A glutamate on one strand of the target lies where the heavy chain (HC) and light chain (LC) of the starting antibody Fv meet, and both chains offer it a positive charge. The target is a helix-turn-helix domain-containing protein from Bacillus, possibly a single domain of it. All structures and outcomes here are computed predictions, untested by experiment.

Target sequence: MGKQFEELAKEALQRKKYAMERDNGLSGNAPIPHDLWRRLIPIAREYEKGNVAIAQLYTYLLAYVNGRSDNDRYMSAFPSTDKIAEETGIGRNRIARLANVLEAVGLLETAYDYTLSRRNKLYYPQYYSELSEGEIRRRLDDLYGQSP

Starting design: VH: DVQLQESGPSLVKPSQTLSLTCSVTGDSISYAAWSWIRKFPGNRLEYMGYVDPEGVTFYNPSLKSRISITRDTSKNQYYLDLNSVTTEDTATYYCANGRLYYWGQGTLVTVSA VL: DIVLTQSPATLSVTPGNSVSLSCRASQSILPNLHWYQQKSHESPRLLIKFAAKLLSGIPSRFSGSGSGTDFTLSINSVETEDFGMYFCQQGISLPYTFGGGTKLEIK

The two are predicted to dock like this:
Amino acid sequence: MGKQFEELAKEALQRKKYAMERDNGLSGNAPIPHDLWRRLIPIAREYEKGNVAIAQLYTYLLAYVNGRSDNDRYMSAFPSTDKIAEETGIGRNRIARLANVLEAVGLLETAYDYTLSRRNKLYYPQYYSELSEGEIRRRLDDLYGQSP
Amino acid sequence: DVQLQESGPSLVKPSQTLSLTCSVTGDSISYAAWSWIRKFPGNRLEYMGYVDPEGVTFYNPSLKSRISITRDTSKNQYYLDLNSVTTEDTATYYCANGRLYYWGQGTLVTVSA
Amino acid sequence: DIVLTQSPATLSVTPGNSVSLSCRASQSILPNLHWYQQKSHESPRLLIKFAAKLLSGIPSRFSGSGSGTDFTLSINSVETEDFGMYFCQQGISLPYTFGGGTKLEIK
Repeated sequence: MGKQFEELAKEALQRKKYAMERDNGLSGNAPIPHDLWRRLIPIAREYEKGNVAIAQLYTYLLAYVNGRSDNDRYMSAFPSTDKIAEETGIGRNRIARLANVLEAVGLLETAYDYTLSRRNKLYYPQYYSELSEGEIRRRLDDLYGQSP
Repeated sequence: DVQLQESGPSLVKPSQTLSLTCSVTGDSISYAAWSWIRKFPGNRLEYMGYVDPEGVTFYNPSLKSRISITRDTSKNQYYLDLNSVTTEDTATYYCANGRLYYWGQGTLVTVSA
Repeated sequence: DIVLTQSPATLSVTPGNSVSLSCRASQSILPNLHWYQQKSHESPRLLIKFAAKLLSGIPSRFSGSGSGTDFTLSINSVETEDFGMYFCQQGISLPYTFGGGTKLEIK
């Protein structure tokens, strides 16, 4: 690589580092795994073509991740289903299905916080899937009520 | 299904480097994080660290930079090097995925003169 | 580091009776608390993730509960294969940490 391209690469890397290390104000950033588009969405679309919309839900949830280490919801997102529908345009009836697909491909964990008098849903978007392809397909088979 | 298997020496002398290999079958290691954990005599578990899909590592500060975790995606293996060992590093060493869903069988490493 | 304190250290039970195992965190980690079983000469096996989510293939006699800093693993009608070590693990903050374990043994 020539010196011109080395300097351009250094500048691009510095801009990336700056963007990733800023305070989490209104201008914060979240990484998106290459695996989402290159492998996981293609697998999910084998079951239903509309599963491309997991990218929409996933990136929305990433924007709401709580990064404070002194908070009991650290690295979680907890928007209501109504808020998700309003802000993304995803039909309310599809949000639960898309969240289940995200969980099946390994990019989301969900849990409930029972510390209140009512159950609150927490979303933990994952930065990469740690599930084998066999496990992903097994989970999707169960979700769609069939085996291949 | 994913399977992990540790391999390496069962006996290491003090001041030497402990080197272990984790062989992963059933899936590629290139798109996930992979961890090392050890269990001391007396049942204390210690998370040692991971290597992620970008090759970035996390190491438990308790290991004071003695630790190195690397990977070879062409062999579907990742590795632990622990430098300058003492008898206090005697433990069963486990490989696991990043969120500890899948564990290897473990390998006992004894550090003694 | 987040400290997880498990109690009791040893719990003796007659098969058929029910037990509860405790894990307390030094700060709130709910719901990011996981339970493992480890039998002699085996690797740890994940039983429950995120405080209450039972993994597929784990018997329904196992359940988890808790919030904030206090967590409980319950085994309804203990069977002979349940004896062994039980560990809790927090997954919210690096380094991940484990409790000291509870040994479940036959009375």

Numbering is sequential along each chain, and residues without an HC or LC label belong to the target. The glutamate, E109, forms salt bridges with HC R99, LC K49 and LC K53. The HC also covers the loop from Q126 to S132, while the LC lies over A111, L122 and Y124. Each candidate is compared with the working design, the best so far.

## Candidate 1: HC G98A and LC L30Y

HC G98, in CDR-H3, grazes E130, and LC L30, in CDR-L1, lightly touches D72, D113, L122 and Y124. With alanine and tyrosine in their places, predicted binding weakens sharply. No reliable bound structure emerges. Both changes add bulk and may crowd the interface, but their effects cannot be separated.

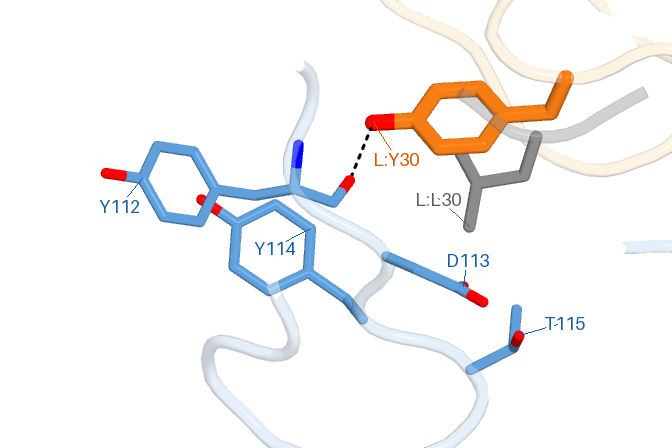
LC L30Y near target Y112, D113, Y114 and T115, with the old side chain gray, the new one orange and the target's residues blue. Throughout, dashed lines are the polar contacts of just the one model drawn; the text goes by what most predictions agree on, which may be fewer bonds.

## Candidate 2: LC L55E

LC L55, in CDR-L2, has no lasting contact with the target. Owing to its replacement by glutamate, the modelled complex weakens. Its arrangement becomes uncertain, and the contacts offer no explanation, although added negative charge may suit this largely acidic site poorly.

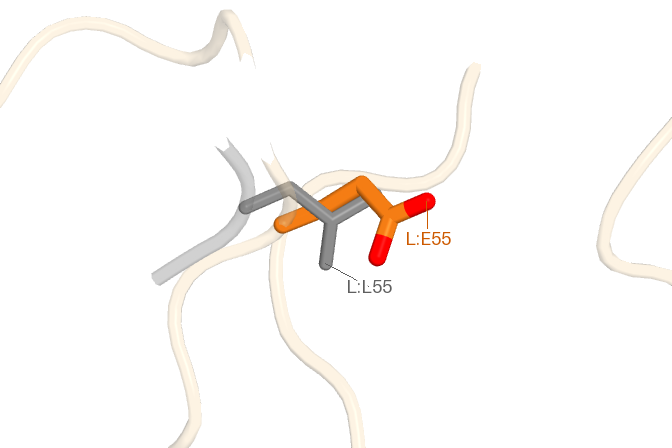
LC L55E, with no target residue near enough to be drawn.

## Candidate 3: HC A33K and LC I92M

HC A33, in CDR-H1, rests against Y128, and LC I92, in CDR-L3, against Y74. Lysine and methionine here may render the binder far less potent in predicted binding than the working design. The model finds no convincing placement. A long, charged lysine may fit badly against Y128, though the methionine could also be responsible.

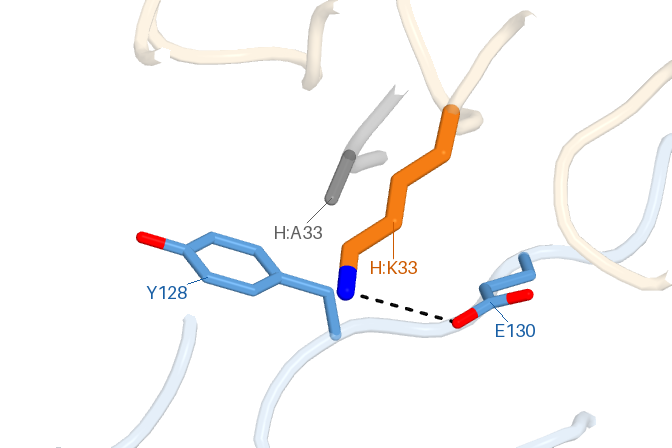
HC A33K beside target Y128 and E130.

## Candidate 4: LC L30N

Asparagine replaces the leucine that brushes D72, D113, L122 and Y124. The change is predicted to be about neutral for binding, and is not kept. The new amide hydrogen-bonds to D113, LC S28 and LC N32 gain hydrogen bonds to D72 and Y124, and LC P31 reaches Y114. These gains may be offset by the loss of the LC K53 salt bridge to E109 and of HC D52 packing on Y128.

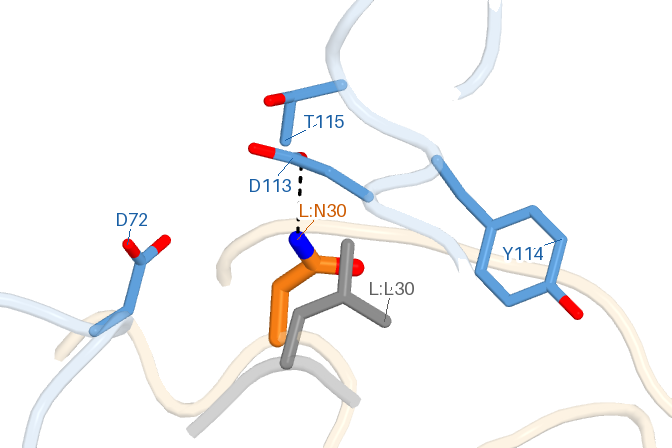
LC L30N among target D72, D113, Y114 and T115.

## Candidate 5: HC A32Y

HC A32, in CDR-H1, sits against E130. With tyrosine here, predicted binding falls steeply. No dependable complex is obtained, probably because the ring needs more room than the target loop leaves.

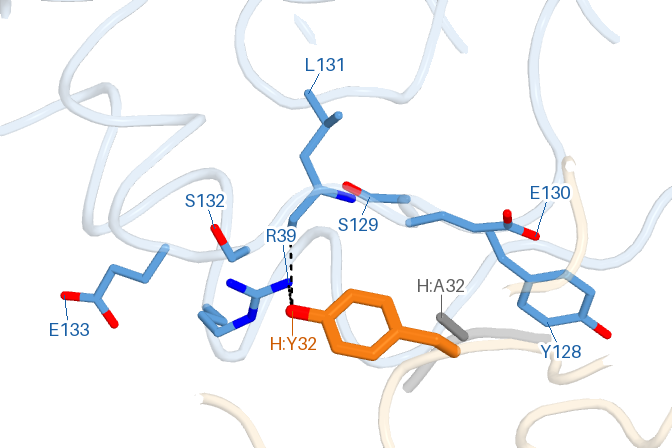
HC A32Y with target R39 and the stretch from Y128 to E133.

## Candidate 6: LC F50I

LC F50, in CDR-L2, lies across E109, A111 and Y124. Owing to the change to isoleucine, the computed complex weakens greatly. Its geometry is no longer well defined. Isoleucine is also hydrophobic, but its branched shape probably cannot cover these strands as a flat ring does.

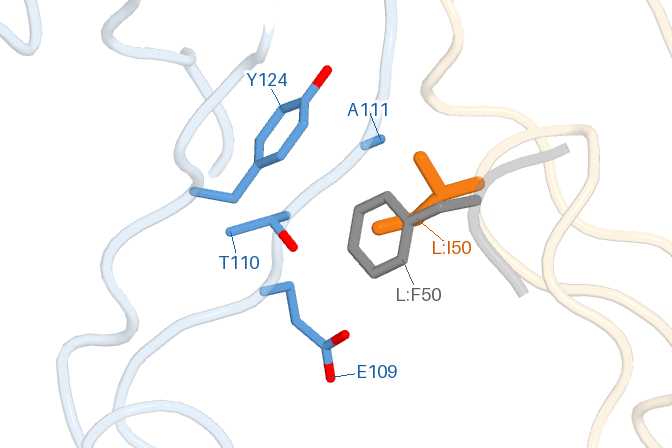
LC F50I facing target E109, T110, A111 and Y124.

## Candidate 7: HC Y31K

HC Y31, in CDR-H1, packs against R39. Lysine is expected to leave the binder about as potent as the working design, which stays unchanged. The packing gives way to a close approach of like charges, while HC D52 leaves Y128 and HC R99 loses its salt bridge to E130. The contacts do not explain why this costs so little.

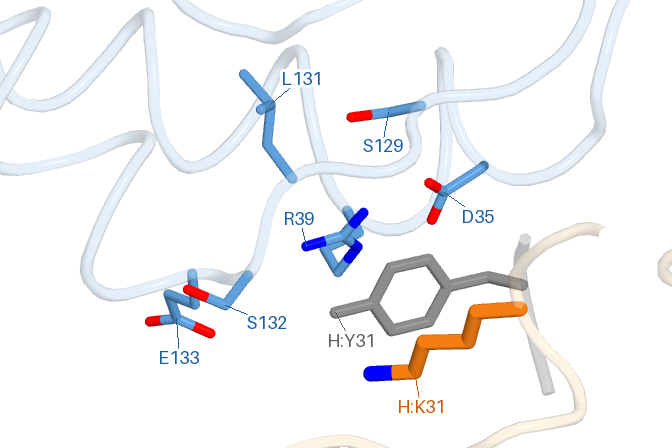
HC Y31K near target D35, R39 and the loop residues around S132.

## Candidate 8: LC S28E

LC S28, in CDR-L1, makes only glancing contact with D72. Glutamate here is predicted to be strongly unfavorable for binding. No trustworthy pose results, and repulsion between the new carboxylate and D72 is a likely cause.

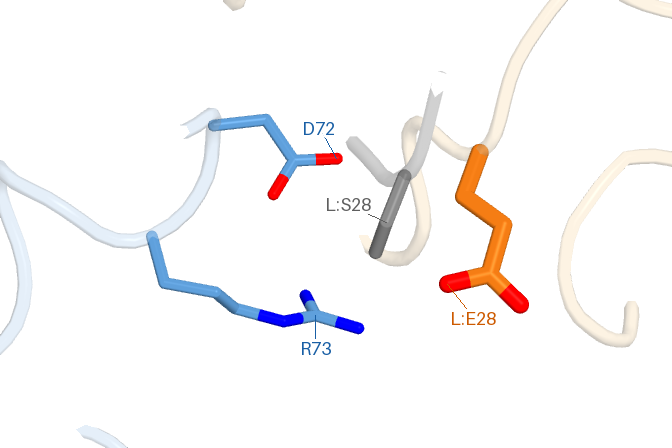
LC S28E beside target D72 and R73.

## Candidate 9: LC L30I

The leucine that skims D72, D113, L122 and Y124 becomes its isomer, isoleucine. With this change, predicted binding weakens. The binder cannot be placed with confidence. As size is unchanged, branching next to the backbone may be what the loop tolerates poorly.

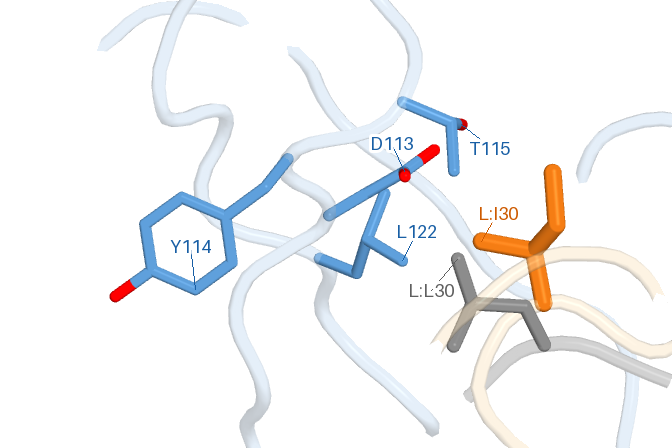
LC L30I near target D113, Y114, T115 and L122.

## Candidate 10: LC L30G

Glycine removes the same side chain, with its light contacts to D72, D113, L122 and Y124. Owing to this change, the modelled complex strengthens, and the candidate becomes the working design. The glycine itself only grazes D72, but hydrogen bonds form from LC S28 to D72, LC N32 to Y124 and LC K53 to T110. A smaller, more flexible residue may let the loop settle onto the target. Asparagine also allows the bonds to D72 and Y124, so these alone do not explain the gain.

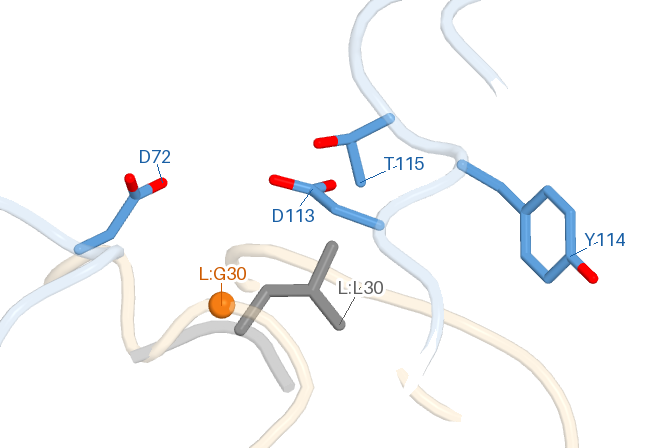
LC L30G with target D72, D113, Y114 and T115.

## Candidate 11: HC Y31R

Arginine replaces the tyrosine lying against R39. The change may render the binder more potent, by prediction, than the working design, and it is carried forward. Despite their like charges, the new arginine packs on R39. HC N97 gains contact with E130, and HC D52 loses Y128. Flat guanidinium groups can stack, so arginine may preserve a contact that lysine cannot while bringing positive charge to an acidic site.

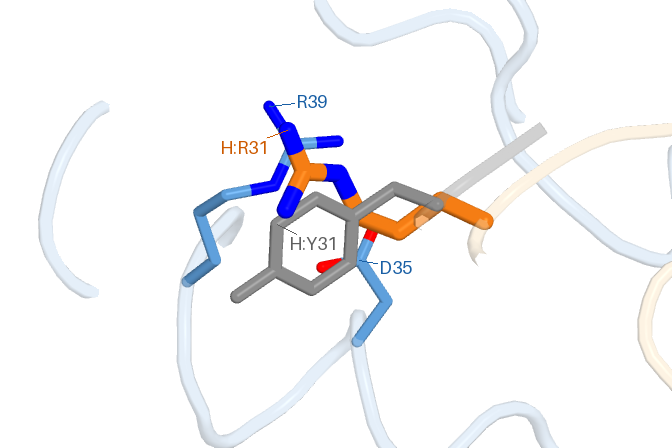
HC Y31R beside target D35 and R39.

## Candidate 12: HC Y101D and LC I92F

HC Y101, in CDR-H3, hydrogen-bonds to E109, and LC I92 now touches both D72 and Y74. The pair of changes is computed to be unfavorable for binding. The phenylalanine keeps the isoleucine's partners, whereas the aspartate loses the bond to E109 and sits near the like charge of E130. LC K53 trades a hydrogen bond to T110 for a salt bridge to E109. The aspartate is the likelier cause, though neither change is tested alone.

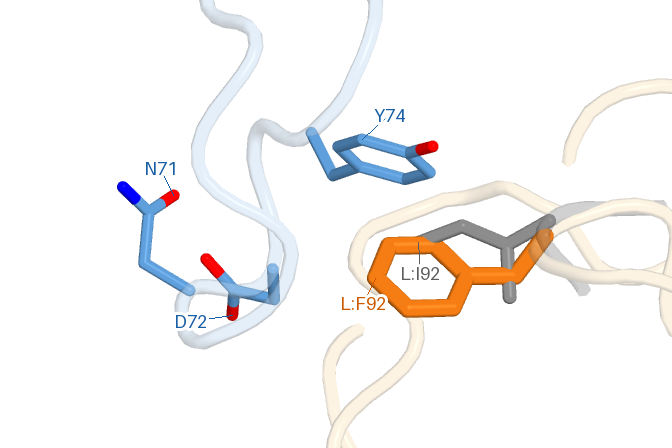
LC I92F near target N71, D72 and Y74.

## Candidate 13: LC G30H

LC G30 lies at the edge of contact with D72 and D113. With histidine in its place, predicted binding weakens greatly. No credible bound arrangement remains. Together with the earlier variants, this suggests a position with little room for a ring or a branch near the backbone.

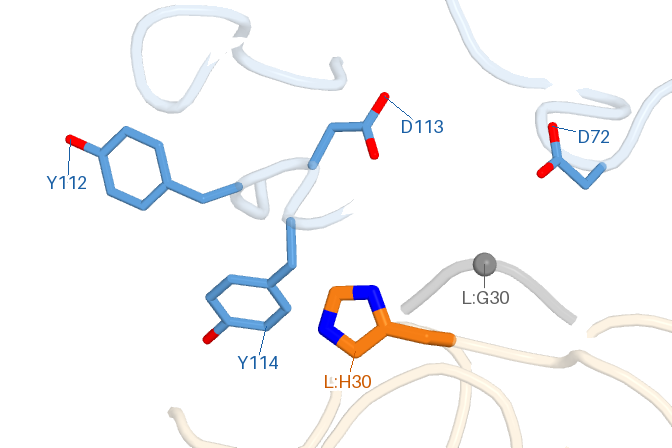
LC G30H among target D72, Y112, D113 and Y114.

## Candidate 14: HC A32S and HC A33P

These neighbouring alanines touch E130 and Y128, respectively. Owing to the two changes, the predicted complex strengthens, and both enter the working design. The serine contacts Y128 as well as E130, and the proline stays against Y128. HC V2 gains packing on S132, as do HC Y101 and HC Y102 on L131, although HC N97 packing and the HC R99 salt bridge at E130 are lost. Both new residues are compact, and proline may stiffen the loop, but the credit belongs to the pair.

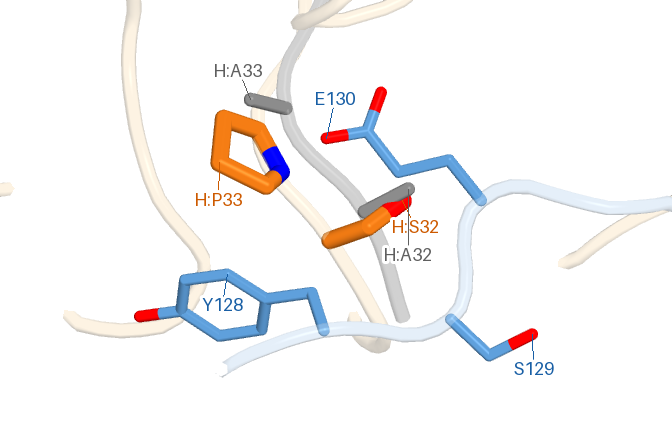
HC A32S and HC A33P against target Y128, S129 and E130.

## Candidate 15: LC I29Y and LC F50M

LC I29, in CDR-L1, just reaches D72, while LC F50 covers E109, A111 and Y124. Tyrosine and methionine are expected to render the binder less potent than the working design. The tyrosine meets Y74, and the methionine keeps E109 and Y124 but loses A111. LC G30 gains a backbone hydrogen bond with D72, and LC P31 and LC I92 reach Y124 and M75, yet the hydrogen bonds from LC S28 to D72 and LC S67 to D113 disappear. Either a shifted CDR-L1 or the missing ring could account for the decline.

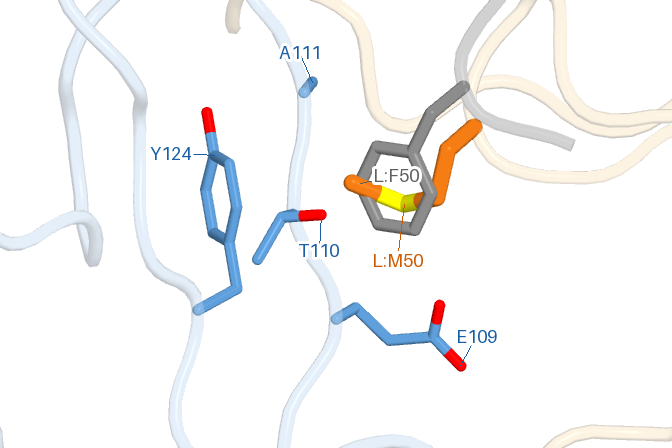
LC F50M facing target E109, T110, A111 and Y124.

## The resulting design

Candidate 14 is the best overall. It carries HC Y31R, HC A32S, HC A33P and LC L30G, and is predicted to bind far better than the starting design, with a confidently modelled interface.

Final design: VH: DVQLQESGPSLVKPSQTLSLTCSVTGDSISRSPWSWIRKFPGNRLEYMGYVDPEGVTFYNPSLKSRISITRDTSKNQYYLDLNSVTTEDTATYYCANGRLYYWGQGTLVTVSA VL: DIVLTQSPATLSVTPGNSVSLSCRASQSIGPNLHWYQQKSHESPRLLIKFAAKLLSGIPSRFSGSGSGTDFTLSINSVETEDFGMYFCQQGISLPYTFGGGTKLEIK

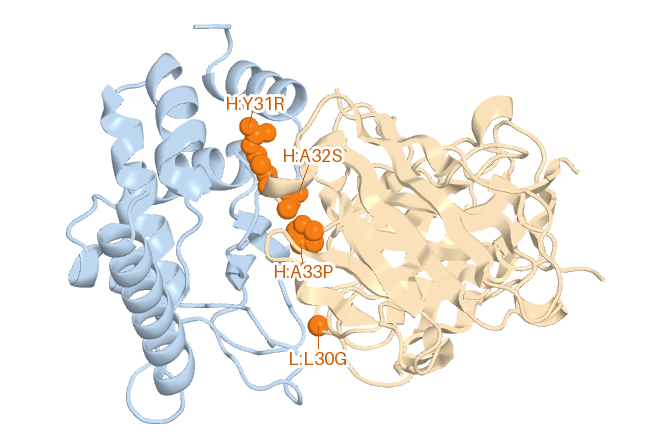
The whole final complex, with the target pale blue, the binder pale orange and the side chains that differ from the start as orange spheres.

## What the target wants from a binder

The predictions favor positive charges and hydrogen-bond donors around the acidic centre. HC R99, HC Y101 and LC K49 engage E109, and LC K53 pairs with E103, though of these only HC Y101 is varied. The adjoining surface of A111 and Y124 appears to want a flat aromatic ring at LC 50.

Close to the target's loops, the predictions favor compact residues: serine and proline together at HC 32 and 33 against Y128 and E130, and glycine at LC 30, with LC S28 and LC N32 bonding to D72 and Y124. Opposite R39, arginine is preferred at HC 31.

The models disfavor large rings at HC 32 and LC 30, isoleucine at LC 30 or LC 50, and glutamate at LC 28 or LC 55. Aspartate at HC 101 and lysine at HC 33 are also suspect, although each appears only alongside another change.